# Designing a minibinder against the acyl carrier protein of citrate lyase

A tyrosine stands out on a helix of the target, the gamma subunit (acyl carrier protein) of citrate lyase from Selenomonadales. In the starting complex, it meets both the second and third helices of a 66-residue minibinder. All structures and binding effects here are computed, not measured.

Target sequence: MSETKRLRHAATAGFEEKNDLLVRAVPANQGAGIQISITSPVLLQFGDHIRDLVAETVKTAGFDDIIVEIKDKGAWDYTIQARLLAALERGMKDE

Starting binder: MSFEELKREALERTERKLEEAKKEGDEYKISYYEDLLILVKFASENEASSKKSLEGIRHGIGPPDQ

Predicted starting complex, target first:
Amino acid sequence: MSETKRLRHAATAGFEEKNDLLVRAVPANQGAGIQISITSPVLLQFGDHIRDLVAETVKTAGFDDIIVEIKDKGAWDYTIQARLLAALERGMKDE
Amino acid sequence: MSFEELKREALERTERKLEEAKKEGDEYKISYYEDLLILVKFASENEASSKKSLEGIRHGIGPPDQ
């Protein structure tokens, strides 16, 4: 049982390096839902998979109304999840 | 292997890699394994992809060596 939460501020994680990715997470307007933007060298083959993985990770982490921008350079699924979770954690920290 | 054992092994490997990266002063690897720790701690038996992710981490699939 968990409650949906809003990202408090924009945050990033990762790098545009081989087998890695750069994630940017940004709070969106109330009701916007989870909006995902992806660039990737394997977009044609795996774009839907990456989108589903990102959406599920965001939902499981308890977030909604968020923009997630992914610049993938061939990351493994768990690298995508790790960098995404890191961005979400950073976006909840007070400044 | 139980989920608990898989998670413990993934955690131990990730922590070891992070310490190695710190000793080397490799800021990229430090960042990578710090973020991987977040995923390992997030992993839950109830989450569909967690077992696959922990297995990948345990087997050492990550950034290429040097």
């Amino acid at each position: 049982m968990s409650e949906t939460k809003r990202l408090r501020h924009a945050a990033t994680a990762g790098f545009e390096e081989k087998n890695d990715l750069l994630v940017r997470a940004v709070p969106a307007n109330q009701g916007a839902g989870i909006q995902i933007s992806i660039t990737s060298p394997v977009l044609l083959q795996f774009g839907d998979h990456i989108r589903d993985l990102v959406a599920e990770t965001v939902k499981t982490a308890g977030f909604d109304d968020i923009i997630v921008e992914i610049k993938d350079k061939g990351a493994w699924d768990y690298t995508i999840q790790a960098r995404l979770l890191a961005a979400l954690e950073r976006g909840m920290k007070d400044e | 292997m139980s989920f608990e054992e898989l998670k413990r092994e993934a955690l131990e490997r990730t922590e070891r890699k992070l310490e190695e990266a710190k000793k080397e002063g490799d800021e990229y690897k430090i960042s990578y394994y710090e973020d991987l720790l977040i995923l390992v701690k997030f992993a839950s038996e109830n989450e569909a992809s967690s077992k696959k992710s922990l297995e990948g981490i345990r087997h050492g699939i990550g950034p290429p060596d040097q």

That tyrosine is the target's Tyr78. Nearby, binder Leu39 and Phe42 rest against target Leu85, while binder Asp35 pairs with target Arg83 and Arg90. Every mutation below is made in the binder, starting from the baseline, meaning the best design so far.

## 1. Positions 31, 39 and 62

Glutamate in place of Ser31, alanine in place of Leu39 and glutamine in place of Gly62 rank worse than the starting binder. Glu31 trades hydrogen bonds to target Arg83 for a salt bridge to Arg90. Ala39 reaches only target Ala82, so lost packing may contribute.

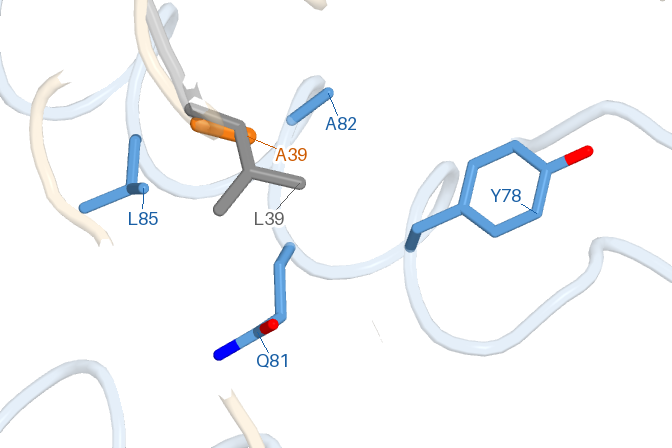
Alanine (orange) in place of Leu39 (gray), with target Tyr78, Gln81, Ala82 and Leu85 in blue. In every panel, a dashed line is a polar contact in that particular model; only those that persist from model to model count as bonds in the text.

## 2. Positions 28, 32 and 62

Phenylalanine in place of Tyr28, isoleucine in place of Tyr32 and serine in place of Gly62 are computed to be strongly unfavorable. Without their hydroxyls, positions 28 and 32 still touch the target but no longer hydrogen-bond to its Asp20 and Thr79, respectively. Neither loss can be blamed alone.

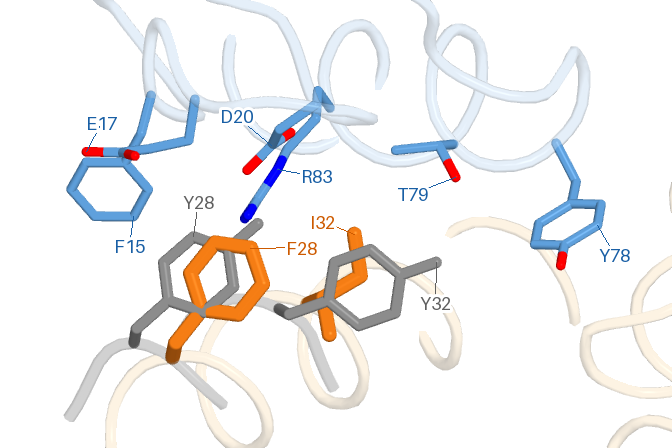
Phenylalanine in place of Tyr28 and isoleucine in place of Tyr32, near target Phe15, Asp20 and Thr79.

## 3. Positions 32 and 38

With threonine in place of Tyr32 and valine in place of Ile38, the design ranks about level, and the baseline stays. The hydrogen bond from position 32 moves from target Thr79 to Arg83, perhaps an even exchange. The shorter Val38 keeps target Leu85 but lets go of Ala86 and Glu89.

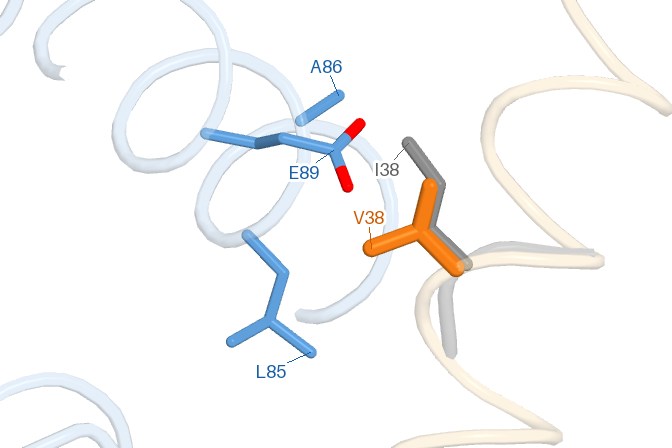
Valine in place of Ile38, beside target Leu85, Ala86 and Glu89.

## 4. Positions 36 and 47

Valine in place of both Leu36 and Glu47 is predicted to stabilize the complex, and this design becomes the baseline. Glu47 sits near the target's likewise negative Glu56, so valine plausibly relieves repulsion while still touching target Thr60. Val36 stays against target Tyr78. Elsewhere, binder Tyr32 gains a hydrogen bond to that tyrosine, and binder Lys52 a salt bridge to target Asp77.

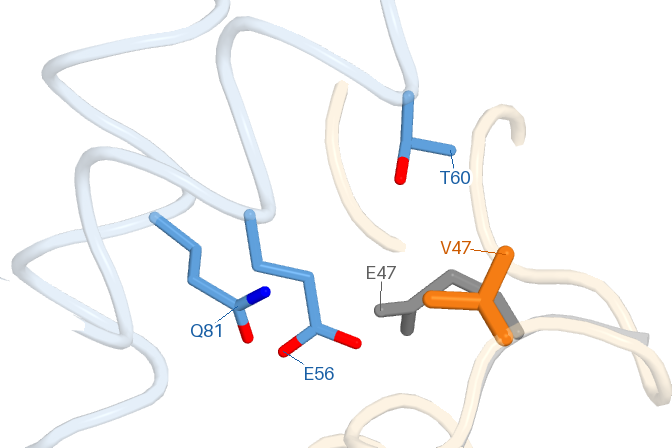
Valine in place of Glu47, near target Glu56, Thr60 and Gln81.

## 5. Positions 31, 39 and 52

Methionine in place of Ser31, with phenylalanine in place of both Leu39 and Lys52, is computed to be roughly neutral and is not kept. Phe39 meets the same target residues as leucine. Met31 exchanges hydrogen bonds to target Arg83 for packing against Phe15, and Phe52 cannot form the salt bridge to target Asp77.

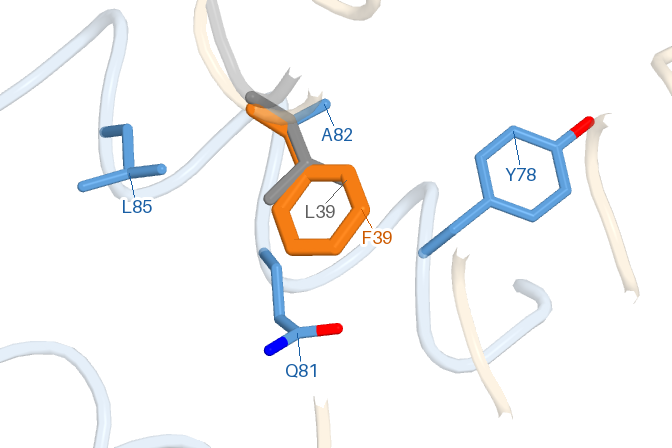
Phenylalanine in place of Leu39, among target Tyr78, Gln81, Ala82 and Leu85.

## 6. Positions 39 and 42

Tyrosine in place of Leu39 and arginine in place of Phe42 are expected to hurt greatly. Arg42 pairs with target Glu89 but leaves the patch formed by Thr60, Ala61 and Leu85, and Tyr39 loses target Tyr78. Binder Val47 and Lys52 also lose their partners. The new salt bridge apparently cannot offset this wider loosening.

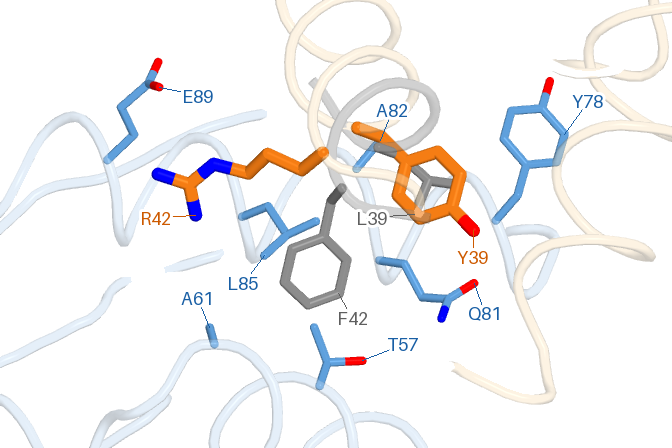
Tyrosine in place of Leu39 and arginine in place of Phe42, near target Tyr78, Leu85 and Glu89.

## 7. Positions 48 and 61

Valine in place of Ala48 and threonine in place of Ile61 leave the ranking essentially unchanged, so the baseline stands. Position 48 only grazes target Glu56 either way. Thr61 gives up packing against target Trp76 and Tyr78, along with a backbone hydrogen bond. The contacts do not explain why this costs so little.

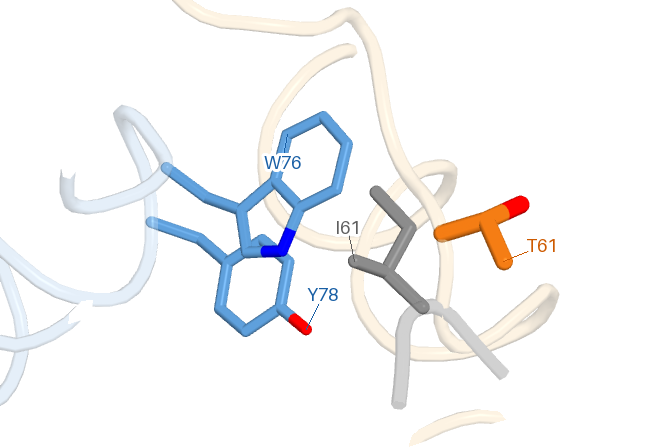
Threonine in place of Ile61, beside target Trp76 and Tyr78.

## 8. Positions 35, 38 and 64

Phenylalanine in place of Asp35, valine in place of Ile38 and histidine in place of Pro64 are predicted to destabilize the complex severely. The salt bridges to target Arg83 and Arg90 vanish, the binder shifts, and Val38 loses steady contact, although His64 reaches target Phe15 and Arg83. Since Val38 is tolerated in design 3, the missing negative charge is a likelier cause.

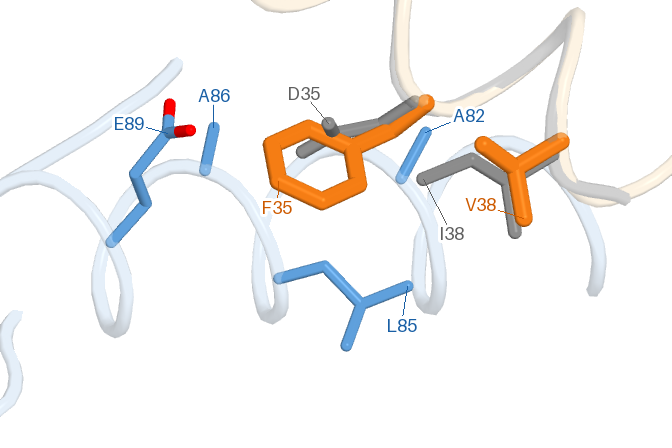
Phenylalanine in place of Asp35 and valine in place of Ile38 near target Leu85 and Ala86, with the old binder overlaid on the new pose.

## 9. Positions 32, 52 and 59

Phenylalanine in place of Tyr32, glutamate in place of Lys52 and glutamine in place of His59 rank alongside the baseline without replacing it. Phe32 swaps hydrogen bonds for packing against target Tyr78 and Arg83, and position 59 stays off the interface. Glu52 puts a like charge beside target Asp77, suggesting that the former salt bridge matters little.

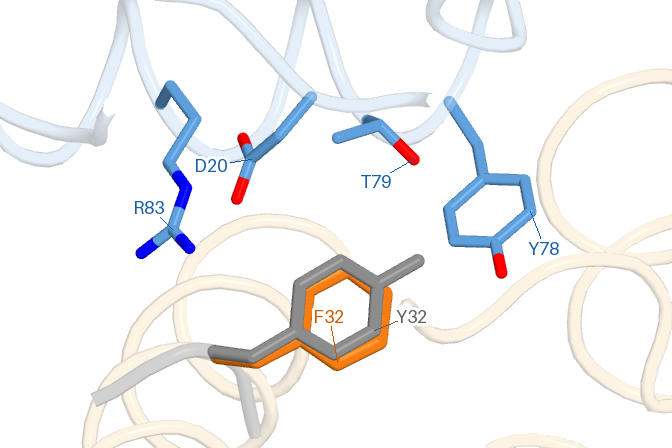
Phenylalanine in place of Tyr32, near target Tyr78, Thr79 and Arg83.

## 10. Positions 32 and 39

Threonine in place of Tyr32 and valine in place of Leu39 are expected neither to help nor to hurt, and are set aside. Thr32 again hydrogen-bonds to target Arg83. Val39 retains only target Gln81 and Ala82, and binder Asp35 loses target Arg90. A somewhat smaller hydrophobic residue at 39 seems acceptable here.

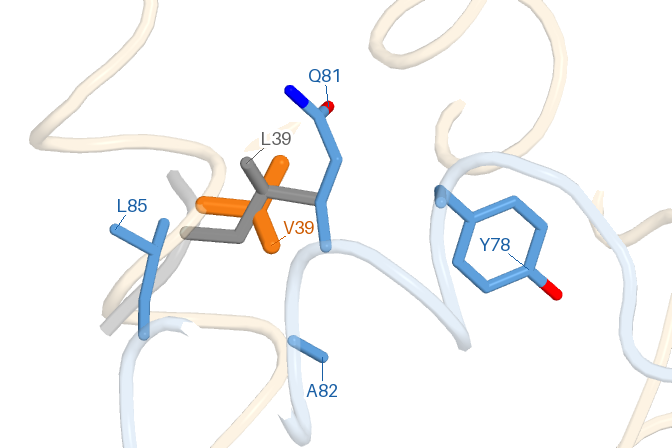
Valine in place of Leu39, with target Tyr78, Gln81, Ala82 and Leu85.

## 11. Positions 35, 38 and 42

A design with glutamate in place of Asp35, proline in place of Ile38 and tyrosine in place of Phe42 is far inferior by the score. Glu35 preserves the salt bridges, but positions 38 and 42 disengage, and binder Leu39 loses target Ala82 and Leu85. Proline cannot donate a backbone hydrogen bond and may distort this helix.

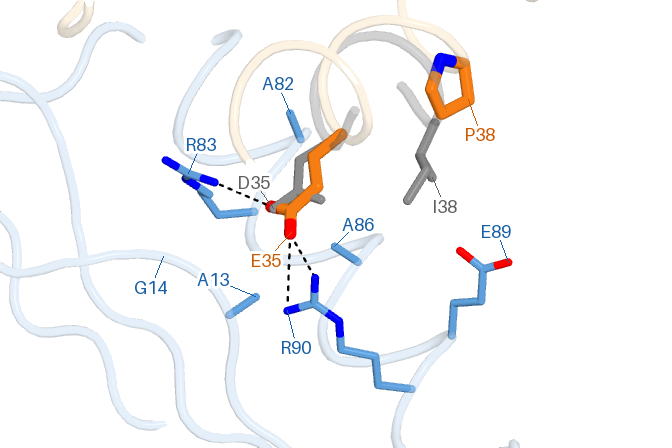
Glutamate in place of Asp35 and proline in place of Ile38, near target Arg83, Ala86 and Arg90.

## 12. Positions 28, 36 and 42

Aspartate in place of Tyr28, alanine in place of Val36 and tyrosine in place of Phe42 rank much worse. Asp28 abandons target Phe15 and Asp20 and brings a negative charge close to Glu17, a plausible penalty. Ala36 also loses target Tyr78, and Tyr42 loses target Thr60, so the cost may be shared.

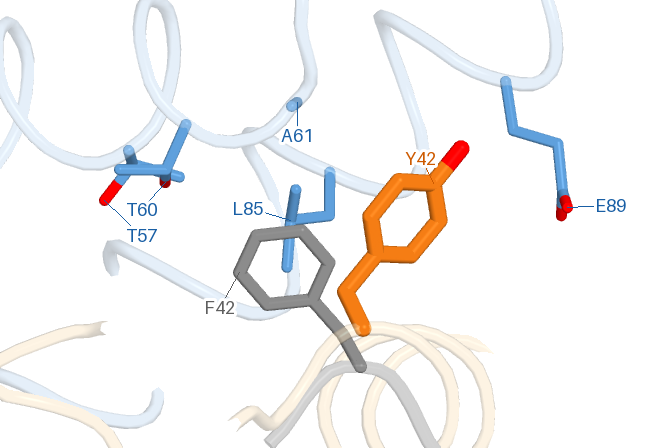
Tyrosine in place of Phe42, beside target Thr60, Ala61 and Leu85.

## 13. Positions 39 and 47

Aspartate in place of Leu39 and isoleucine in place of Val47 are computed to be highly unfavorable. The binder cannot be placed reliably, so its new contacts are unknown. Isoleucine is a mild change, which points suspicion at Asp39: burying a charge on a largely nonpolar surface is usually costly.

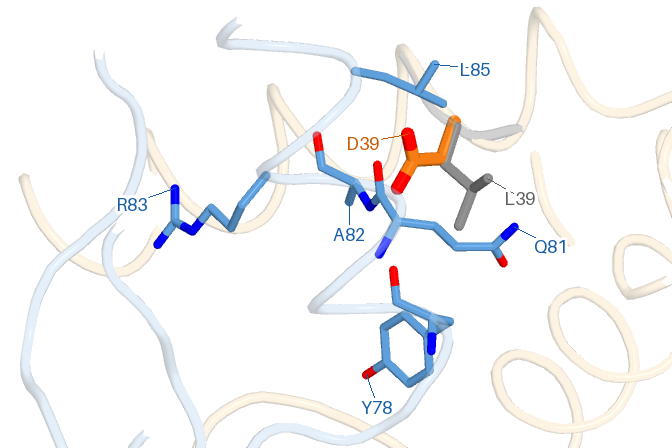
Aspartate in place of Leu39, overlaid on the baseline pose near target Tyr78, Ala82 and Leu85.

## 14. Positions 23, 39 and 42

With glutamate in place of Lys23, phenylalanine in place of Leu39 and lysine in place of Phe42, predicted stability hardly changes, and the baseline remains. Position 23 lies off the interface. Phe39 loses target Tyr78, and Lys42 touches only target Leu85, where its hydrocarbon stem may partly stand in for the ring.

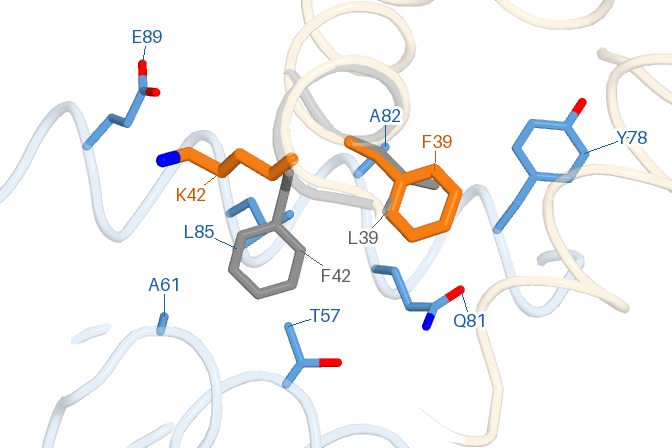
Phenylalanine in place of Leu39 and lysine in place of Phe42, near target Tyr78, Ala82 and Leu85.

## 15. Positions 38, 52 and 63

Valine in place of both Ile38 and Lys52, with serine in place of Pro63, ranks better and becomes the baseline. Val38 keeps target Leu85 but not Ala86, Val52 drops the salt bridge to target Asp77, and Ser63 merely brushes target Tyr78. These changes are mostly losses and do not explain the gain.

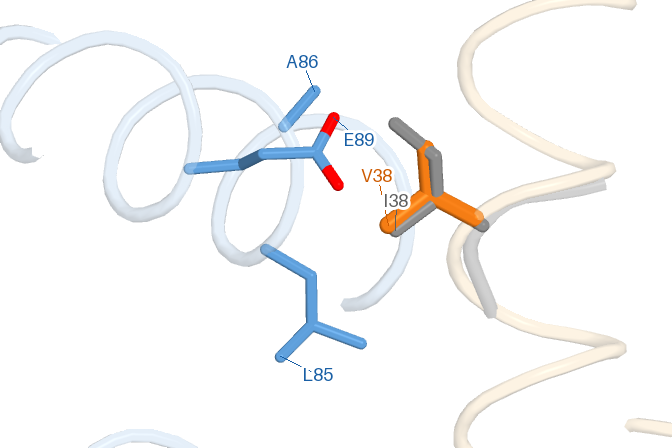
Valine in place of Ile38, with target Leu85, Ala86 and Glu89.

## 16. Positions 28, 42 and 57

Lysine in place of both Tyr28 and Ile57, with methionine in place of Phe42, is predicted to destabilize the complex sharply. Lys28 pairs with target Glu17 but loses Phe15 and Asp20, Met42 keeps only target Leu85, and Lys57 leaves target Tyr78. The binder shifts, probably because packing weakens in several places at once.

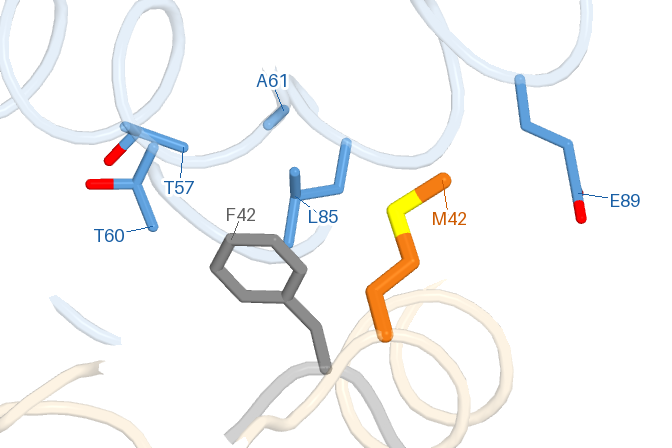
Methionine in place of Phe42, near target Thr60, Ala61 and Leu85.

## The final design and what the predictions favor

Design 15 is the best overall and ranks far better than the start. It carries valine in place of Leu36, Ile38, Glu47 and Lys52, and serine in place of Pro63.

Final binder: MSFEELKREALERTERKLEEAKKEGDEYKISYYEDVLVLVKFASENVASSKVSLEGIRHGIGSPDQ

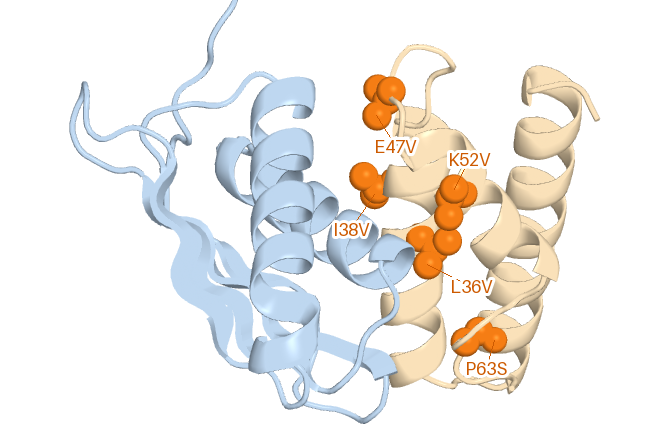
The final complex, with the target pale blue, the binder pale orange and the mutated side chains as orange spheres.

The binder's second helix carries most of this confidently predicted interface. The predictions favor tyrosine at 28, against target Phe15 and Asp20, and an acidic residue at 35, facing target Arg83 and Arg90. They favor hydrophobic side chains at 38, 39 and 42, around target Leu85. Valine suffices at 38, leucine at 39 can give way to phenylalanine or valine, and phenylalanine is the safest choice at 42, though lysine is tolerated in one combination.

Beyond that helix, an uncharged residue at 47 appears to suit the surface near target Glu56. Binder Ser49 and Ser53 hydrogen-bond to target Gln81, and binder Ile57 rests on target Tyr78. Binder positions 32, 52 and 61 seem more forgiving.

Because every design combines mutations, these preferences are inferences. With that caution, the predictions argue against a charge at 28 or 57, a nonpolar ring at 35, proline at 38, alanine, aspartate or tyrosine at 39, and tyrosine or arginine at 42. They also discourage giving up established packing to gain a salt bridge.